# Nanobody variants against a Pectobacterium phage tail assembly protein

Target sequence: MNTDVQTEIIVLSSKITDDKTKMSYEQVELREPLLVQVEQFYAVSKKDGGLAGMRTLVALVGNISEQVVKNMAYSDFKKCQGYLIAFLDDTPSTNGGS

Starting nanobody (VHH): QLQLVESGGGLVQAGGSMRLSCAASGSVSDYTMGWHRQAPGKQRELVAAIFKTRTIYDDSVKGRFTISRDNTKNTVYLQMNSLKVEDTAVYYCARKDIGQGFTTYWGQGTQVTVSS

The site on this phage tail assembly protein centers on a helix bearing Gly82, Tyr83, Ile85, Ala86 and Phe87. Around it, the target presents a nonpolar patch (Phe41, Tyr42, Met54), a strand carrying Glu8, and an acidic loop (Asp89, Asp90).

All structures and binding outcomes here are computed, and none comes from an assay. Each variant is built on and compared with the template, the best design at that point, and its mutations are dropped unless stated otherwise. Numbering is sequential along each chain rather than by an antibody scheme.

## The central helix and its flanks

Variant 1 combines A49P and K96S. Binder Ala49 rests against target Ala86, while binder Lys96 lies on target Ile85 and hydrogen-bonds to the backbone of Ala86 and Leu88. Modeling suggests that the binder loses much of its affinity. No reliable complex emerges; serine is probably too short for those hydrogen bonds, and proline may distort the start of CDR2.

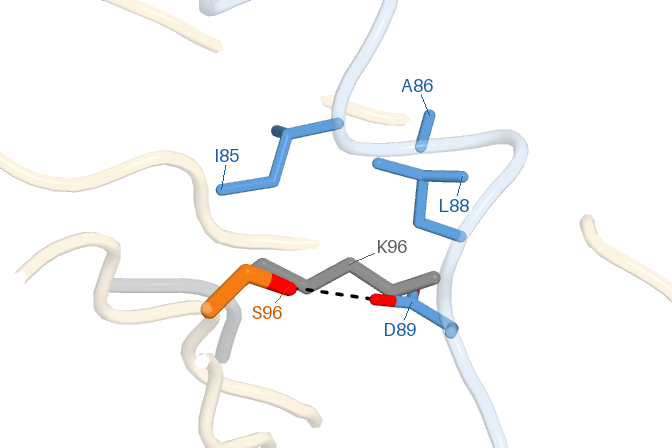
K96S beside target Ile85, Ala86 and Leu88, with the old side chain gray, the new one orange and target residues blue. Here and below, any dashes link polar atoms that lie close in one sampled model; the text counts only contacts that most of the models share.

Variant 2 carries T32Y and R54I. Binder Thr32, in CDR1, hydrogen-bonds to the target's Gly82 backbone and touches Ile85 and Ala86; binder Arg54, in CDR2, forms a salt bridge with target Glu8. Predicted affinity falls sharply. The binder cannot be placed with confidence, perhaps because tyrosine crowds the helix and isoleucine cannot pair with a carboxylate.

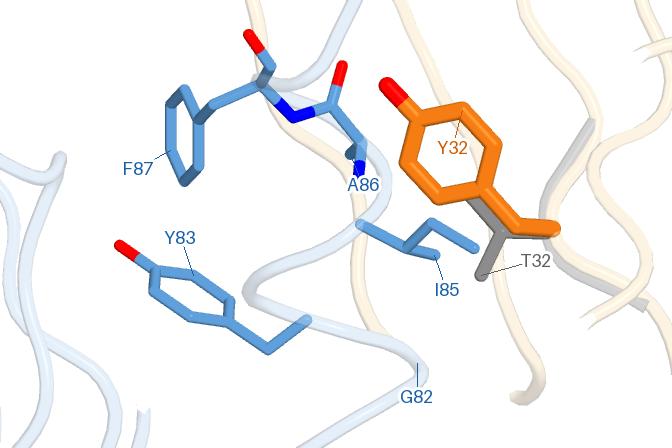
T32Y, superimposed on the template's pose, with target Gly82, Ile85 and Ala86.

Variant 3 introduces F51Y and T104I. Binder Phe51 lies against target Gly82 and Tyr83, whereas binder Thr104 has no lasting contact. The pair is predicted to be strongly favorable for binding and becomes the template. In a shifted pose, Tyr51 hydrogen-bonds to the target's Lys78 backbone and touches Lys79 and Gly82. Ile104 meets target Asp89, which also gains a salt bridge to binder Arg44. Either mutation, or the shift itself, could account for the gain.

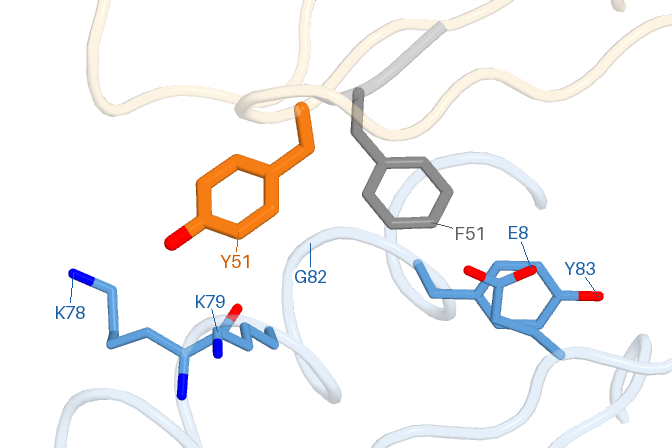
F51Y with target Lys78, Lys79, Gly82 and Tyr83.

## The nonpolar patch and the Glu8 strand

Variant 4 pairs R54Y with I98H. Binder Arg54 bridges to target Glu8, and binder Ile98, in CDR3, nestles among target Phe41, Gly50, Met54, Gln81 and Ile85. The binder is expected to bind far less tightly. Its placement is uncertain, but losing a charge pair while bringing a polar ring to a largely nonpolar surface is plausibly costly.

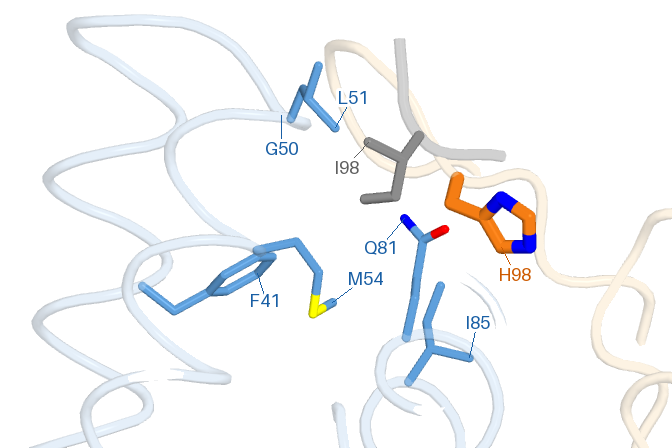
I98H among target Phe41, Met54, Gln81 and Ile85.

Variant 5 contains T32F and Q100G, replacing binder residues that hydrogen-bond to the target backbone at Gly82 and Gly50, respectively. Modeling indicates a loss of affinity. Phe32 still touches target Ile85 and Ala86, but both hydrogen bonds disappear, and the pose shifts, separating binder Ile56 from target Tyr83 and Phe87. Phenylalanine lacks the threonine hydroxyl, and glycine may loosen CDR3.

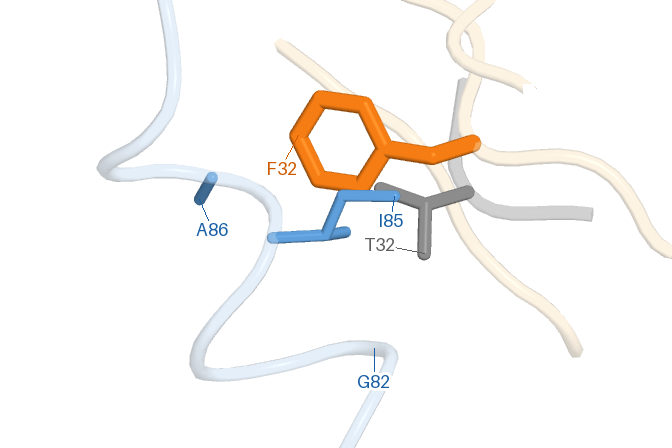
T32F with target Gly82, Ile85 and Ala86.

In variant 6, I98Y and Q100H alter the binder's contact with the nonpolar patch and its backbone bond to target Gly50. Computed affinity falls. The pose shifts, and Tyr98 hydrogen-bonds to the target's Gly50 backbone but misses Phe41, while His100 makes no stable contact. The new bond apparently does not repay what the loop gives up.

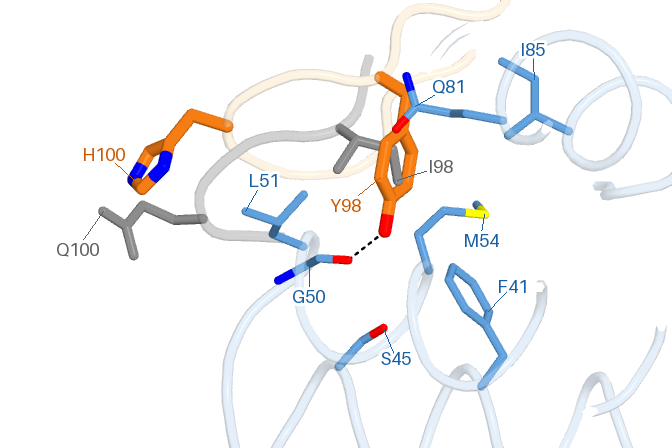
I98Y and Q100H near target Phe41, Gly50, Met54 and Gln81.

Variant 7 makes the mutations T32H and R54E, where the template engages the target's Gly82 backbone and Glu8 side chain. In the model, the combination is highly unfavorable for binding. No dependable pose results. Glutamate would be expected to repel target Glu8, and histidine may be too bulky so close to the helix.

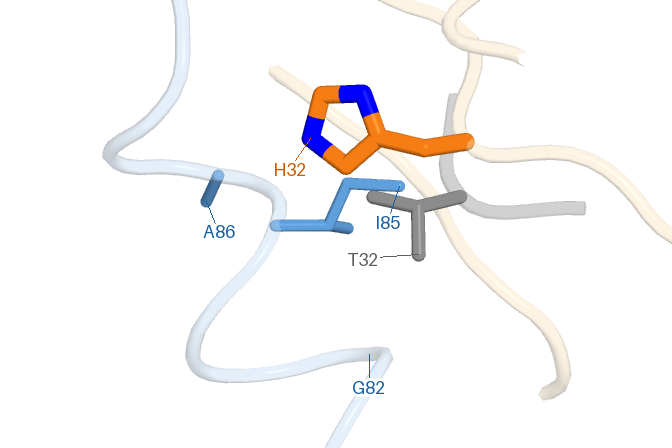
T32H beside target Gly82, Ile85 and Ala86.

Variant 8 carries Y51D and I104L. Binder Tyr51 covers target Lys78, Lys79 and Gly82, and binder Ile104 touches target Asp89. Much weaker binding is expected. The complex is too uncertain to assign contacts; aspartate presumably cannot replace the broad face of a ring, though the leucine may also contribute.

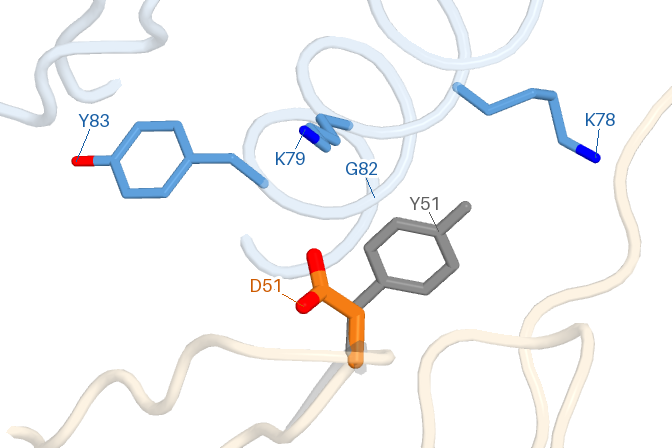
Y51D, superimposed on the template's pose, with target Lys78, Lys79, Gly82 and Tyr83.

Variant 9 combines R54W and I98V, changing the binder's partners for target Glu8 and the nonpolar patch. Modeling suggests that the binder loses affinity. Trp54 hydrogen-bonds to target Glu8 and touches Ile10 and Lys79, but forms no salt bridge. Val98 keeps target Gly50, Gln81 and Ile85 while losing Phe41 and Met54, so it seems too short to fill the patch.

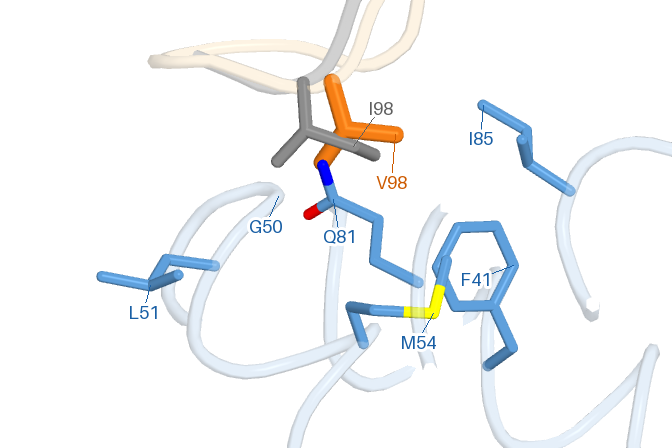
I98V among target Phe41, Gly50, Met54 and Ile85.

## The rim and the acidic loop

Variant 10 introduces K52D and D97E. Binder Lys52 has no persistent contact, and binder Asp97 only grazes target Ile85. Predicted affinity rises, and both mutations join the template. Asp52 merely brushes target Lys79, as Glu97 does target Ile85, so direct contacts do not explain the gain. Replacing a positive charge with a negative one near that lysine may help.

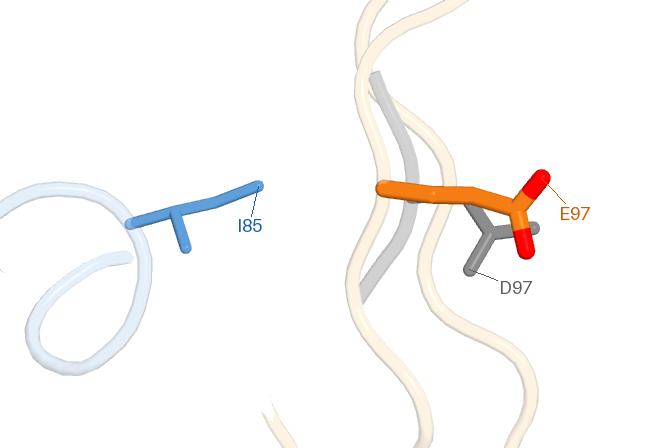
D97E next to target Ile85.

Variant 11 contains I56V and K96F. Binder Ile56 spans target Tyr83 and Phe87, and binder Lys96 bonds to the backbone of target Ala86 and Leu88. The mutations are computed to be unfavorable for binding. Val56 no longer reaches target Phe87, and Phe96 lies on target Ile85 and Ala86 without hydrogen bonding. The carbonyls exposed at a helix end probably suit an amine better than a ring.

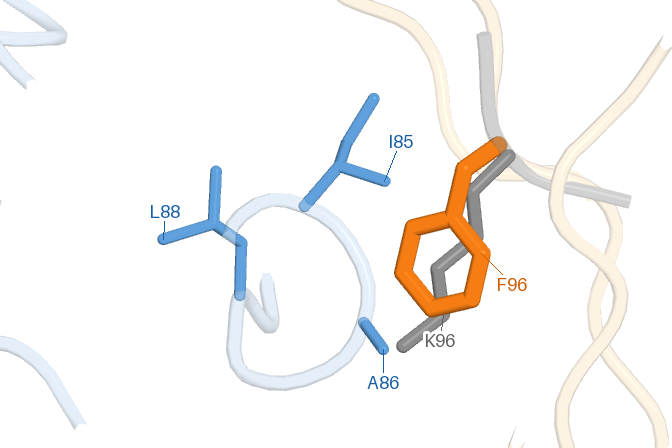
K96F with target Ile85, Ala86 and Leu88.

In variant 12, K96I removes the same lysine, and F102V replaces a binder ring that contacts target Phe41, Tyr42, Ile85 and Leu88. The binder is expected to bind less tightly. Ile96 retains only target Ile85, while Val102 loses target Tyr42 and picks up Asp89, Asp90 and Thr91. These added loop contacts seem unable to offset the losses, which include the salt bridge from binder Arg44.

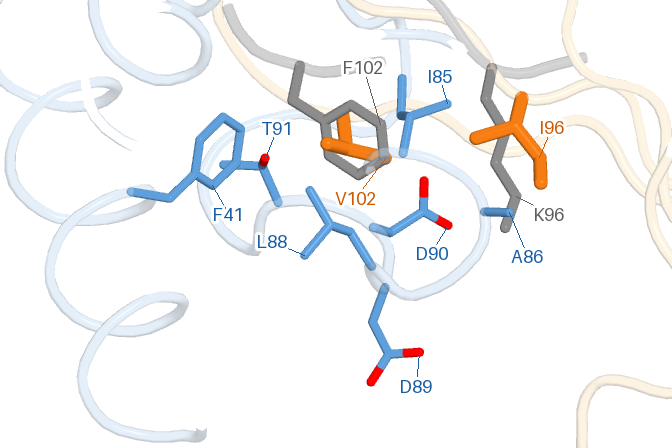
F102V and K96I with target Phe41, Ile85 and Leu88 through Thr91.

Variant 13 pairs R54H with I104R. In the current template, Arg54 bonds to the target's Ile9 backbone as well as Glu8, and Ile104 rests on target Asp89. Modeled affinity drops. His54 only skims target Glu8 and Lys79. Arg104 hydrogen-bonds to the backbone of target Asp89, which gains a salt bridge to binder Lys96 but loses binder Arg44 and Trp106. The extra charge may simply rearrange this region, leaving the loss at the strand uncompensated.

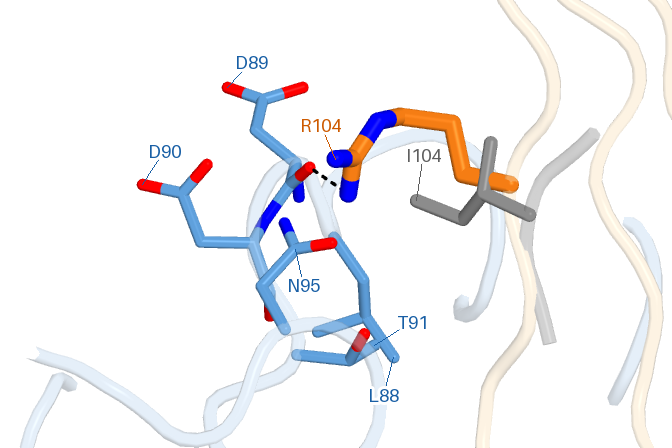
I104R near target Leu88, Asp89 and Asp90.

Variant 14 carries K96L and E97M. Binder Lys96 hydrogen-bonds at the end of the target helix, and binder Glu97 lightly touches target Ile85. The pair is predicted to be very unfavorable for binding. No convincing pose is found. Leucine, like the earlier replacements, lacks the lysine amine, though removing the neighboring acid may matter too.

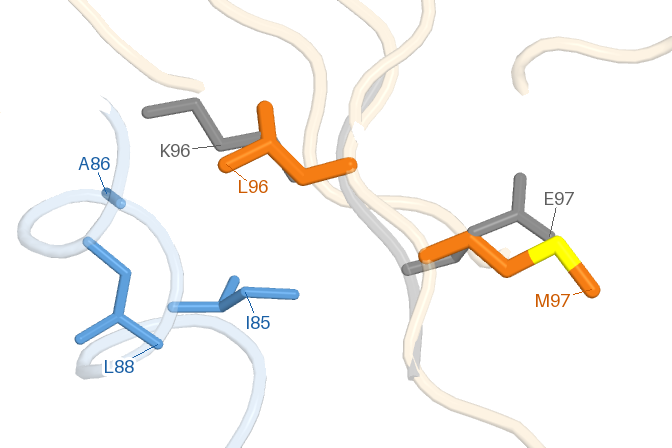
K96L and E97M beside target Ile85, Ala86 and Leu88.

## The Gly82 face and the CDR3 contacts

Variant 15 combines Y51R and I98F. Binder Tyr51 now hydrogen-bonds to target Glu8 and covers Gly82 and Tyr83, while binder Ile98 occupies the nonpolar patch. Modeling suggests a large loss of affinity. Arg51 keeps only target Gly82, and Phe98 gains target Leu51 but loses Phe41 and Ile85. Binder Gln100 and Phe102 also release target Gly50 and Phe41, respectively, suggesting that the larger side chain displaces CDR3.

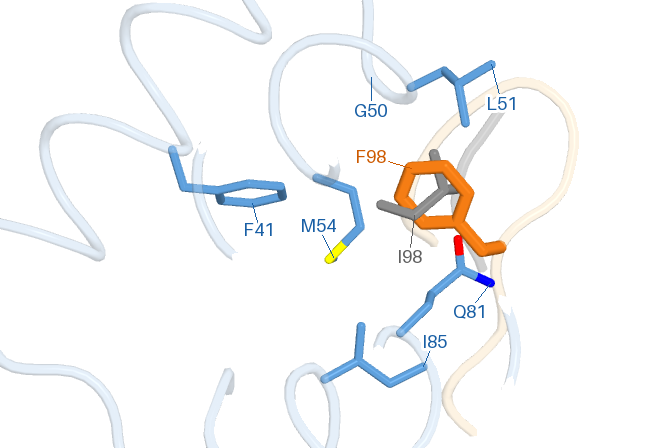
I98F among target Phe41, Leu51, Met54 and Ile85.

Variant 16 introduces Y51Q and I104V, replacing that tyrosine and the binder isoleucine on target Asp89. Computed affinity declines. Gln51 touches target Gly82 without Tyr83 or Glu8, and Val104 contacts target Asp90 instead of Asp89. The result fits a preference for a ring at binder position 51, although it does not isolate one.

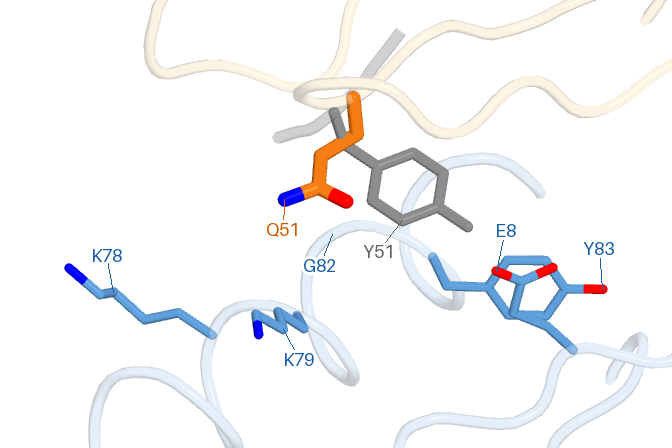
Y51Q with target Glu8, Gly82 and Tyr83.

Variant 17 joins I98F and I104R, at the binder isoleucines facing the nonpolar patch and target Asp89. Together they are modeled as strongly unfavorable for binding. Arg104 stays on target Asp89, while Phe98 makes a backbone hydrogen bond to target Gln81 but loses Ile85. Binder Arg44, Gln100 and Phe102 lose the same contacts as in variant 15, pointing to the shared phenylalanine as a likely cause.

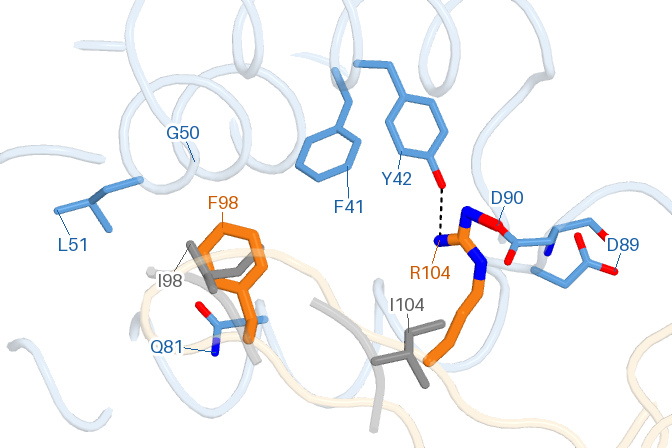
I98F and I104R with target Phe41, Gly50, Gln81 and Asp89.

Variant 18 contains Y51F and F102L. Binder Tyr51 engages target Glu8, Gly82 and Tyr83, and binder Phe102 sits against target Phe41, Tyr42, Ile85 and Leu88. The binder is expected to bind far more tightly, and this variant becomes the template. Phe51, the starting residue, keeps the helix contacts without the hydrogen bond. Leu102 retains all of its predecessor's partners, and binder Ile104 adds target Asp90. These modest changes do not fully explain the gain; leucine may fit the same surface with less strain.

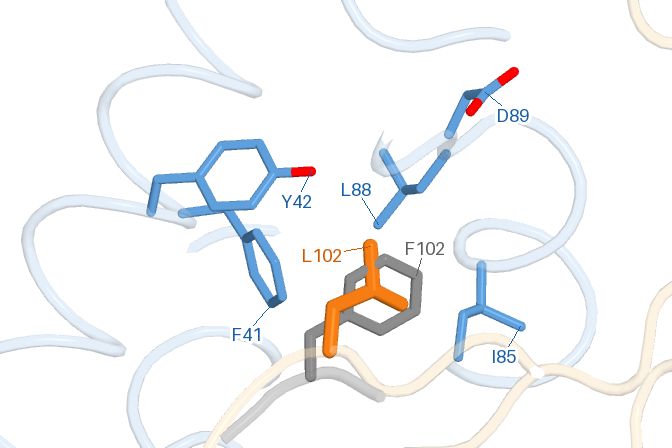
F102L against target Phe41, Tyr42, Ile85 and Leu88.

Variant 19 carries T32R and D52N. Binder Thr32 contacts target Gly82, Ile85 and Ala86, and binder Asp52 lies just within reach of target Lys79. Modeling indicates that the binder loses much of its affinity. The pose is unresolved, but arginine is probably too large for the threonine's place, and asparagine removes a potentially helpful charge.

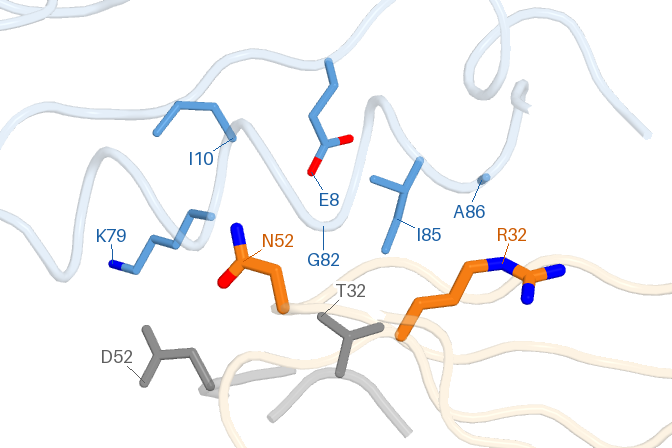
T32R and D52N near target Lys79, Gly82, Ile85 and Ala86.

## The whole interface

Variant 18 ranks highest, with predicted binding far better than that of the starting nanobody and a confidently modeled interface. Its net mutations are K52D, D97E, F102L and T104I.

Final sequence: QLQLVESGGGLVQAGGSMRLSCAASGSVSDYTMGWHRQAPGKQRELVAAIFDTRTIYDDSVKGRFTISRDNTKNTVYLQMNSLKVEDTAVYYCARKEIGQGLTIYWGQGTQVTVSS

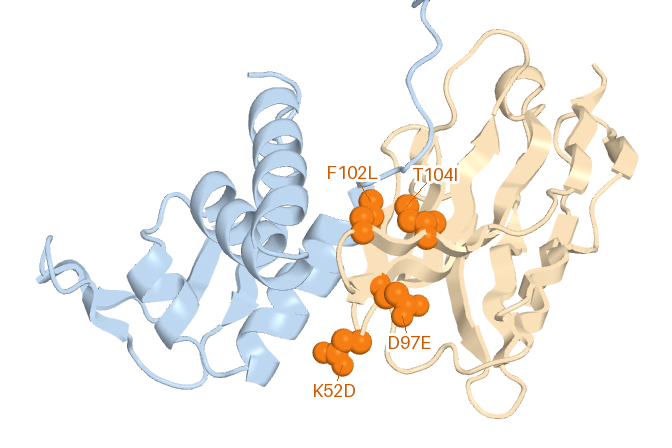
The final complex, with the target pale blue, the binder pale orange and side chains that differ from the start as orange spheres.

Because mutations come in pairs, preferences at single positions remain inferences. Along the central helix, the predictions favor a binder with small, hydrogen-bonding Thr32, an aromatic ring at position 51 over target Gly82, and Ile56 reaching target Tyr83 and Phe87. They favor long, positive side chains on either side: binder Arg54 for target Glu8, and binder Lys96 for the backbone at the helix end.

At the nonpolar patch, medium-sized aliphatic side chains fare best, namely binder Ile98 and Leu102, with the Gln100 backbone bonded to target Gly50. Binder Ile104 and framework Arg44 and Trp106 meet the acidic loop, while binder Asp52 and Glu97 appear to suit the rim.

The predictions argue against bulky residues at binder position 32, non-aromatic polar residues at 51, loss of the positive charge at 54 or 96, and either rings or a shorter side chain at 98. Neither variant with arginine at binder position 104 improves predicted binding, despite the acidic loop nearby.